Designing a nanobody against a Halorhodospira NUDIX hydrolase

A histidine, able both to donate and to accept hydrogen bonds, sits beside a proline in a loop of our target, a NUDIX hydrolase from Halorhodospira. With nearby loops and strands, it forms the site for a nanobody. Every structure and binding effect described here is a computed prediction, not a measurement.

Target sequence: MPRAAAGTACCPEALRARLMGRAWPERGWRRSPGSPVPAAVLIALLEPQGASRILLTRRAGGLRDHPGQVSFPGGRVDPGDPTPEATALREAHEEVGLDPGVVHILGRLGRYHTGTGFVIQPVVAAVREPVAWSPCEGEVEAVFELPLERLREGRVDGEVRVPDPLGRVQRFPAMIHQEQLIWGATAGMLWQLREALQGIG

Starting nanobody: QVQLVESGGGLVQPRGSLRLSCAASGFDIDDYVLSWYRQAPGKEREMVSTILSEGGVKNYSDSVKGRFTISRDNAKNTVYLHMNSLKPEDTAVYYCNARNEPRSPWGQGTQVTVSS

Here is the predicted structure of the unmutated complex.
Amino acid sequence: MPRAAAGTACCPEALRARLMGRAWPERGWRRSPGSPVPAAVLIALLEPQGASRILLTRRAGGLRDHPGQVSFPGGRVDPGDPTPEATALREAHEEVGLDPGVVHILGRLGRYHTGTGFVIQPVVAAVREPVAWSPCEGEVEAVFELPLERLREGRVDGEVRVPDPLGRVQRFPAMIHQEQLIWGATAGMLWQLREALQGIG
Amino acid sequence: QVQLVESGGGLVQPRGSLRLSCAASGFDIDDYVLSWYRQAPGKEREMVSTILSEGGVKNYSDSVKGRFTISRDNAKNTVYLHMNSLKPEDTAVYYCNARNEPRSPWGQGTQVTVSS
Repeated sequence: MPRAAAGTACCPEALRARLMGRAWPERGWRRSPGSPVPAAVLIALLEPQGASRILLTRRAGGLRDHPGQVSFPGGRVDPGDPTPEATALREAHEEVGLDPGVVHILGRLGRYHTGTGFVIQPVVAAVREPVAWSPCEGEVEAVFELPLERLREGRVDGEVRVPDPLGRVQRFPAMIHQEQLIWGATAGMLWQLREALQGIG
Repeated sequence: QVQLVESGGGLVQPRGSLRLSCAASGFDIDDYVLSWYRQAPGKEREMVSTILSEGGVKNYSDSVKGRFTISRDNAKNTVYLHMNSLKPEDTAVYYCNARNEPRSPWGQGTQVTVSS
């Protein structure tokens, strides 16, 4: 069997070593005084056939906040979650039917602080088995997968400016893939993942 | 008083055209991501189109791509949706949304009805 073309796959062991070998800077909005609400997301690299793809969801149109927005599976930490990894796995199972038993945790990226008082821990993982998605009605409208090579390419389709309450402006890359707009916190976390993947092949 | 007001809806024949406007007051749209959503009776609100704050980057749902065009005029503090080749399935209340975290104001909606 020929190997996948360069840039289409990721060596999970090399990525694990990269994630452990560096402190990843926190990103997002400057925190207000007070206790942020902890959350976690799962950045799953899907590799059942030697080419890596990144798991994403599109939020259901009936949701109060950010309807139709593209995001990683994830949510708030529940009282019974012992770690952010547990949160990320529980939410992915609930939202899209991803069995925690086929997920191999690789490490964490830097926390992302939202403008609404959440702090999100991104959890990076590999999934080597094929998965049949089961999107949760009312929460997830669609599941789709971003090819790793699209992220490695680094092509930016635009920028989103997000001013903070102090008047400083953050700029996020915006990407379009198969008519799905990826921006905001999701794009920011993808860009840090891209940095972690540099030189891994 | 932060407000978005949609206008331009109405009754139209199939294959007809309409232009929706959404005027903002109490804030400037310059740094907002602007979107149009629609909701047909008994259905969930769905994204129709989004335009980024820097302009030029636009996104459309599959159901309207090629027929609808979003644009913004920051000087007039207004976002538009140009709808062409209208179909009965485009019948809905159309809503304007602006978002720049932490704010996400919504308009009250404008009815578009495409006769069958």

Numbering runs sequentially along each chain, with no antibody scheme. That histidine is the target's H66, and the binder's CDR3 loop meets it along with W29 and W183. CDR1 and CDR2 lie against target residues including V160, R161 and L181, while the framework reaches P67 and E179. All changes are to the binder, and each variant is built on the running best, initially the starting design.

Against the target, the N100->S + P102->A form is predicted to perform on a par with the running best. Binder P102 rests on the target's W29, whereas alanine only grazes H66 and T116. Position 100 is a marginal contact either way. Elsewhere, binder R99 trades its hydrogen bond to H66 for one to the P67 backbone, so losses and gains may cancel. Neither change is kept.

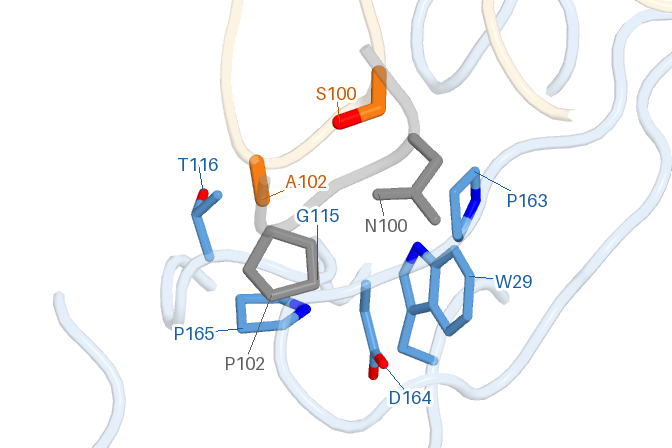
P102->A + N100->S near target W29, G115 and P163, with old side chains gray, new ones orange and target residues blue, as in the other close-ups. Dashes in these pictures mark polar contacts in a single prediction; the description keeps to bonds found in a majority of the models.

For the R99->E variant, we'd expect binding to be about level with the running best's. Arginine hydrogen bonds to the target's H66 and lies against W183, while glutamate keeps only the W183 contact, in a shifted pose. Since reversing the charge makes so little difference, a positive charge seems unnecessary here. R99 stays.

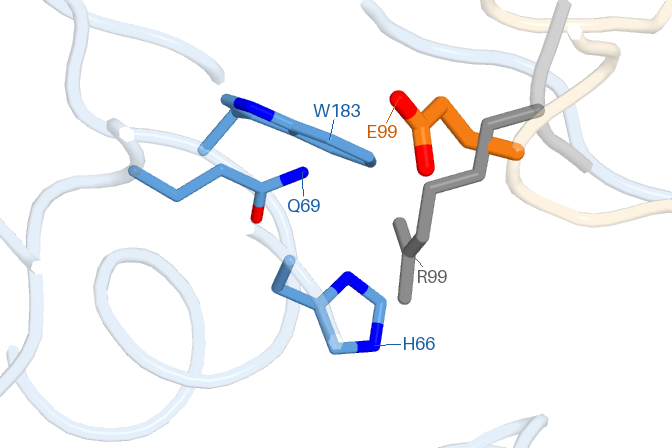
R99->E beside target H66, Q69 and W183.

Against the running best, the L52->R + E54->D + R99->S variant loses heavily on predicted affinity and is dropped. No reliable pose emerges, so we can only reason from the old contacts. Arginine puts a charge where leucine touches the target's greasy L181, aspartate shortens a side chain that pairs with R161 and R171, and serine has little reach toward H66 and W183. Any of these could be responsible.

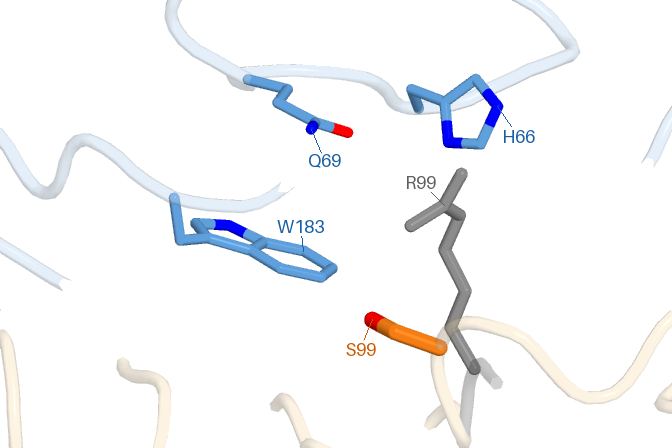
R99->S, laid onto the starting design's pose, with target H66, Q69 and W183.

For the S53->G + R99->D + P102->Y variant, the predicted strength of binding grows. Where proline meets just W29, tyrosine spreads across the target's W29, G115, V162, D164 and P165. Aspartate preserves the hydrogen bond to H66 and the packing on H66 and W183, while glycine gives up serine's bond to the R161 backbone. The broad aromatic contact is a tempting explanation, but the changes arrive together and none can take sole credit. All three enter the new running best.

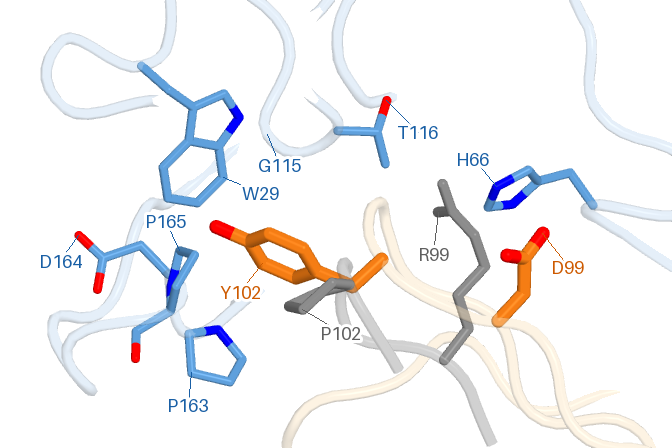
P102->Y + R99->D with target W29, H66, G115, D164 and P165.

Upon V33->T + Y102->G + R103->H, the modelled complex forms less readily. Glycine strips away the tyrosine ring and only brushes the target's W29, G115 and T116. Threonine keeps valine's contact with W183 but loses V160, and histidine gives up arginine's faint touch on H66. Binder E101 finds new partners in H66 and Y112, but lost nonpolar packing probably outweighs them. The running best stands.

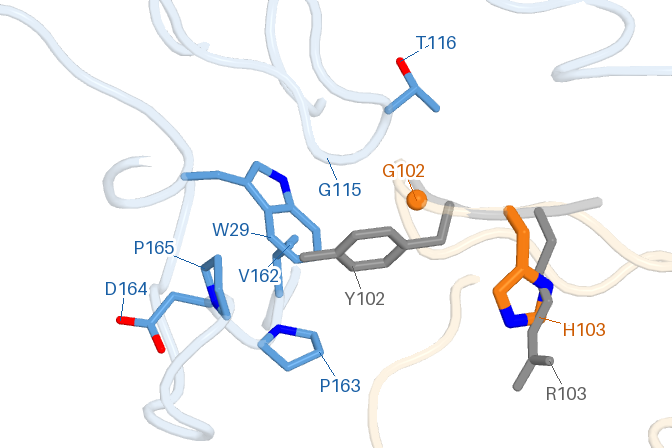
Y102->G + R103->H with target W29, G115, V162 and P165.

In terms of binding the target, D31->Y + L52->S + N100->L is expected to make the binder far inferior to the running best. The variant cannot be placed with any certainty and is set aside. It removes the acid that forms a salt bridge with the target's R161, shrinks the leucine lying on G158 and L181, and replaces the asparagine against V162. With all three segments disturbed at once, the cause stays open.

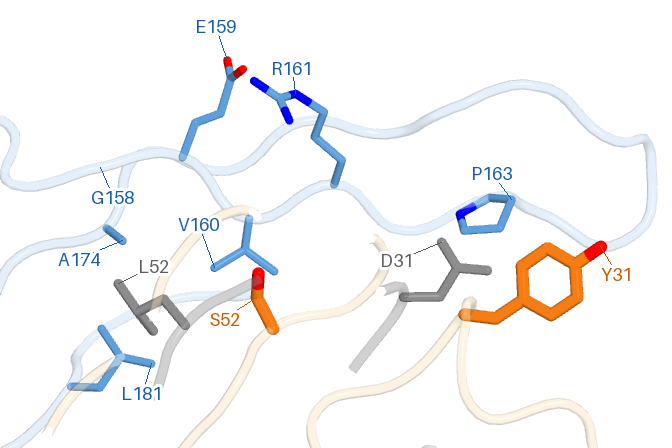
D31->Y + L52->S with target G158, R161, P163 and L181.

The N100->D + E101->L + S104->Y form is predicted to perform much worse against the target than the running best. There is no dependable pose to inspect. In the running best, E101 hydrogen bonds to the target's W29 and the G115 backbone, S104 to the backbone of R64 and H66, and N100's backbone to H66. Leucine has no polar side-chain group and tyrosine needs far more room than serine, so this network may come apart. Nothing is carried forward.

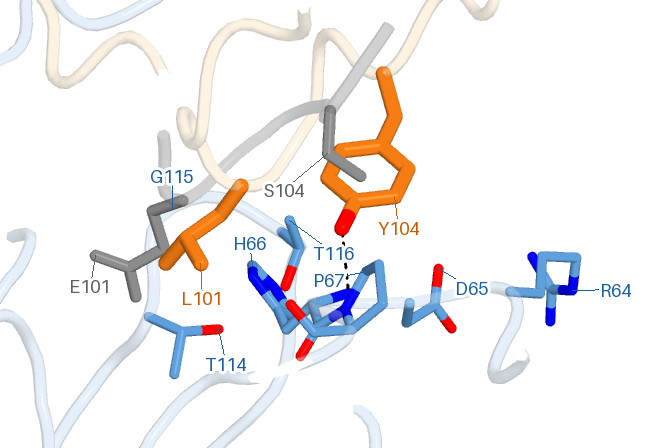
E101->L + S104->Y with target R64, H66, T114 and G115.

For D99->W, we'd expect binding far weaker than the running best's. Tryptophan reaches the target's Q69, L181 and W183 but abandons H66. The framework suffers too: binder Y37 loses its packing on G61 and P67, and R45 leaves G62. The rigid ring plausibly props the binder away from this loop, a reminder that new local contacts can cost others farther off. D99 stays.

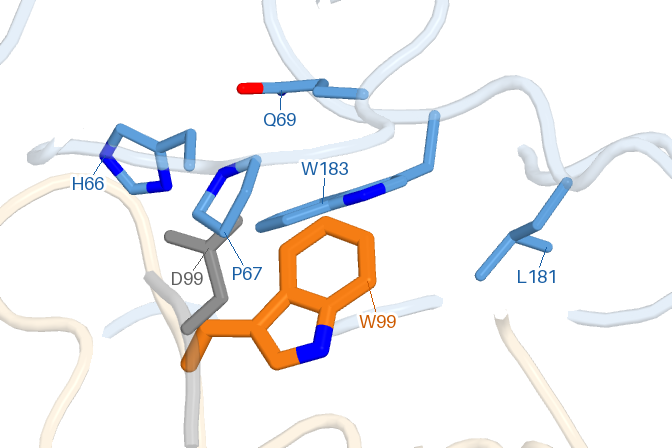
D99->W among target H66, P67, Q69, L181 and W183.

Against the running best, the L52->F variant wins on predicted affinity. Leucine touches the target's G158 and L181, and phenylalanine holds both while adding V160, A174 and I176. These residues form a nonpolar patch that the larger, flat ring appears to cover more fully. Binder E54 loses its salt bridge with R171, evidently an affordable price. As the only change, F52 earns the credit and joins the running best.

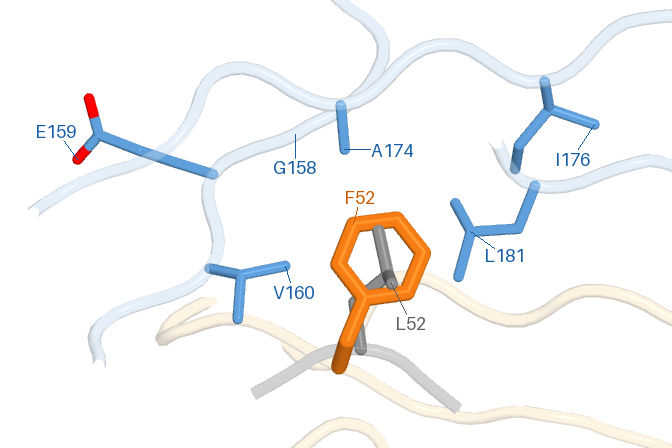
L52->F with target G158, V160, A174, I176 and L181.

For the V33->A + G53->S + S104->K variant, the computed strength of binding shrinks sharply. The prediction settles on no trustworthy pose. Alanine trims a valine that lies against the target's V160, L181 and W183, and lysine puts a long, charged chain where serine bonds to the H66 backbone. Serine at 53 restores the starting residue, though now beside F52. The effects can't be separated, and all three changes are discarded.

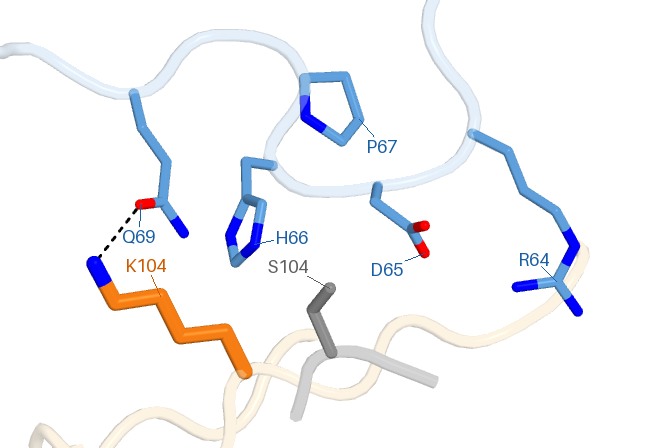
S104->K beside target R64, D65, H66 and P67.

Upon D99->F, the complex is predicted to form far less readily. Phenylalanine keeps the target's W183 but loses H66, while binder Y37 and N97 stop packing on P67 and W106 loses its bond to the R64 backbone. This echoes tryptophan. Long, flexible arginine was accommodated in the starting design, so the trouble is probably the ring's rigid bulk more than its length. Aspartate remains.

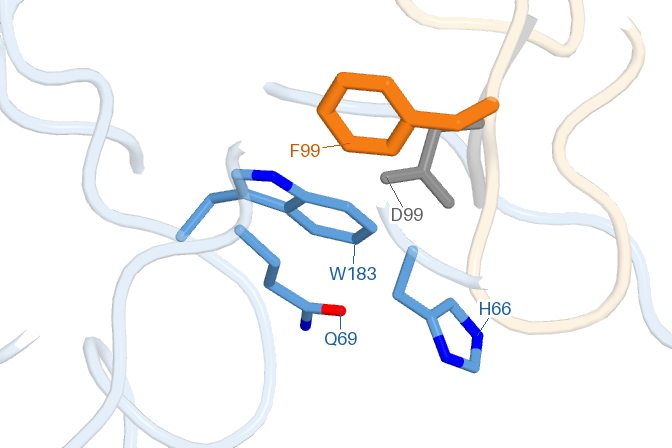
D99->F with target H66, Q69 and W183.

For binding the target, G55->D + D99->E + R103->Q presumably leaves the binder on par with the running best. Glutamate retains aspartate's contacts with the target's H66 and W183 and adds a hydrogen bond to Q69, and binder E54 regains R171. Neither D55 nor Q103 holds a lasting contact. Position 99 seems to accept either acid, but the added bonds bring no clear predicted gain, and the running best is unchanged.

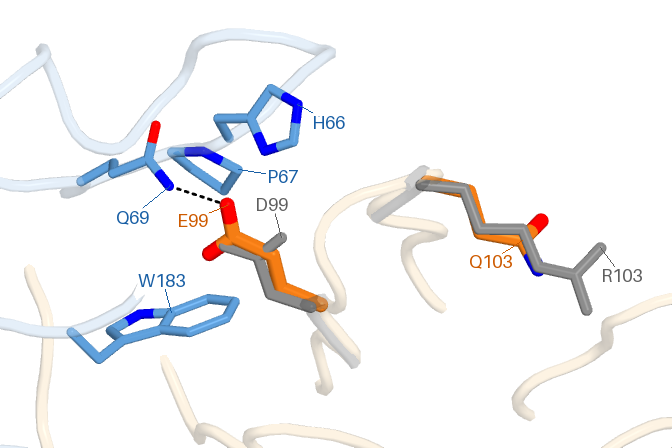
D99->E + R103->Q with target H66, Q69 and W183.

Against the target, the K58->T form performs about as well as the running best in the prediction. Lysine and threonine both just skim the target's I176, so there is little to gain or lose. K58 is retained.

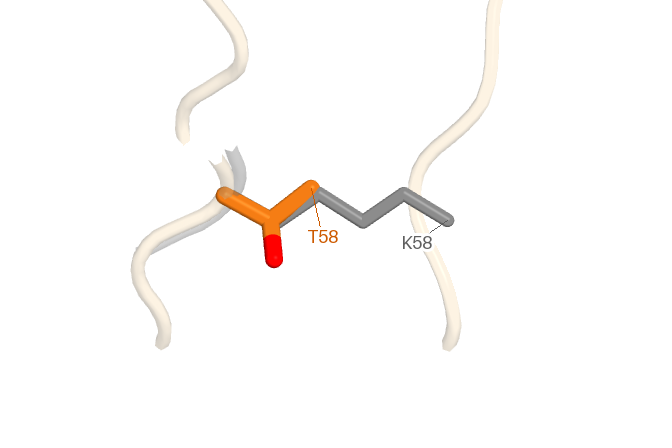
K58->T, with no target residue near enough to draw.

For the D28->T + G55->K variant, we'd expect binding to be stronger than the running best's. Neither position touches the target consistently, before or after, so the contacts don't explain the result. Removing an acid and adding a base makes the binder less negative, which might suit a site with acidic residues such as the target's D157 and E159, but that is conjecture. The pair is carried into the running best.

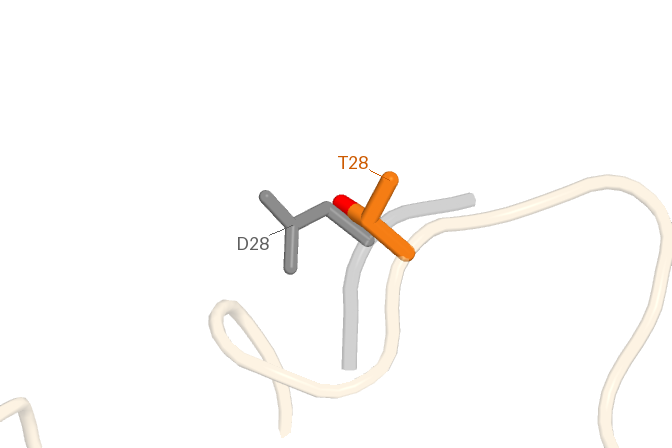
D28->T, with no target residue within drawing range.

Against the running best, the D30->E + K58->T variant ties on predicted affinity. The longer glutamate just reaches the target's R161, and threonine brushes I176, where the old residues make no stable contact. Such glancing touches seem too slight to matter, and neither change is adopted.

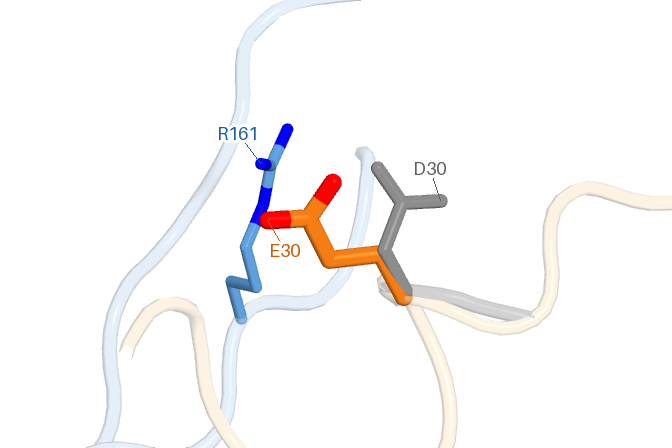
D30->E near target R161.

For the D31->V + E101->F + S104->H variant, the modelled strength of binding falls. Valine still lies against the target's R161 and P163 but cannot form the salt bridge. Phenylalanine leaves glutamate's partners W29, T114 and G115 for T116, F172 and W183. Histidine bonds to D65 and H66 in place of serine's backbone bonds to R64 and H66, and binder D99 loses its own bond to H66. The new contacts apparently don't repay the polar ones lost, so the variant is passed over.

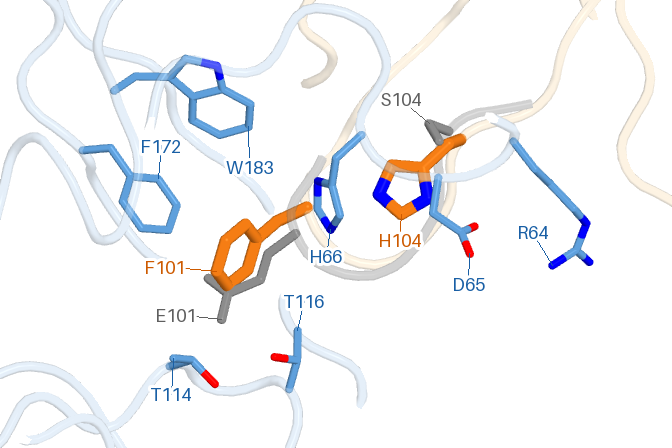
E101->F + S104->H with target D65, H66, T116, F172 and W183.

Upon K58->T + R103->N, the complex is expected to form about as readily as before. Threonine again skims the target's I176, and asparagine lightly touches H66, where arginine has no persistent contact. Both positions appear peripheral, and the running best holds.

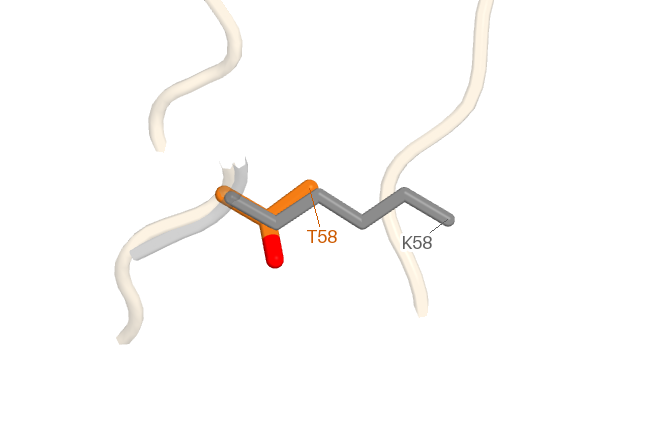
K58->T, shown without target residues because none lies close enough.

The best design overall carries D28->T + L52->F + S53->G + G55->K + R99->D + P102->Y. It is predicted to bind far better than the start, with moderate confidence in the modelled interface.

Final nanobody: QVQLVESGGGLVQPRGSLRLSCAASGFTIDDYVLSWYRQAPGKEREMVSTIFGEKGVKNYSDSVKGRFTISRDNAKNTVYLHMNSLKPEDTAVYYCNADNEYRSPWGQGTQVTVSS

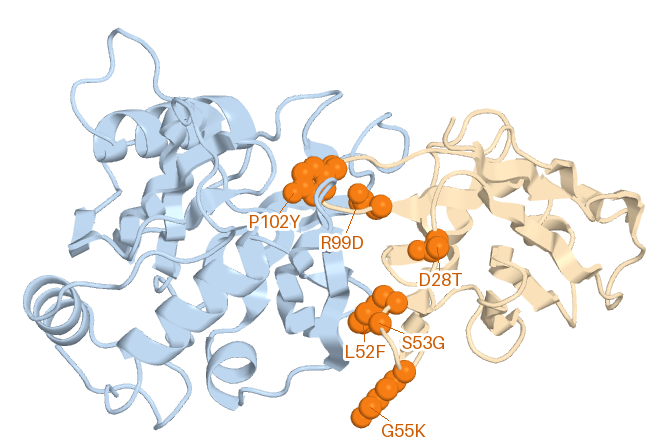
The whole final complex, with the target pale blue, the binder pale orange and side chains that differ from the start as orange spheres.

The predictions favor aromatic rings in two places on the binder. Phenylalanine at 52 covers the target's V160, A174, I176 and L181, the one gain traced to a single change. Tyrosine at 102 spans W29, V162 and P165, though it was only tested alongside other changes. Near F52, valine at 33 supplies nonpolar contact with V160, L181 and W183.

Around the target's H66, they favor polar side chains. Aspartate or glutamate suits binder position 99, where tryptophan and phenylalanine should be avoided, seemingly because they disturb the framework's hold on the loop from G61 to P67 through Y37, R45 and W106. It also looks wise to keep D31 for its salt bridge with R161, E101 for W29 and G115, and a small serine at 104 for the backbone of R64 and H66. Every variant replacing one of those three fares worse in the predictions, although always with other changes present.

Binder positions 30, 58 and 103 look tolerant of the polar swaps that tied, while T28 with K55 is favored for reasons the contacts don't reveal. Overall, the predictions favor a binder that covers this target's nonpolar patches broadly and meets its histidine loop with hydrogen bonds, without crowding it.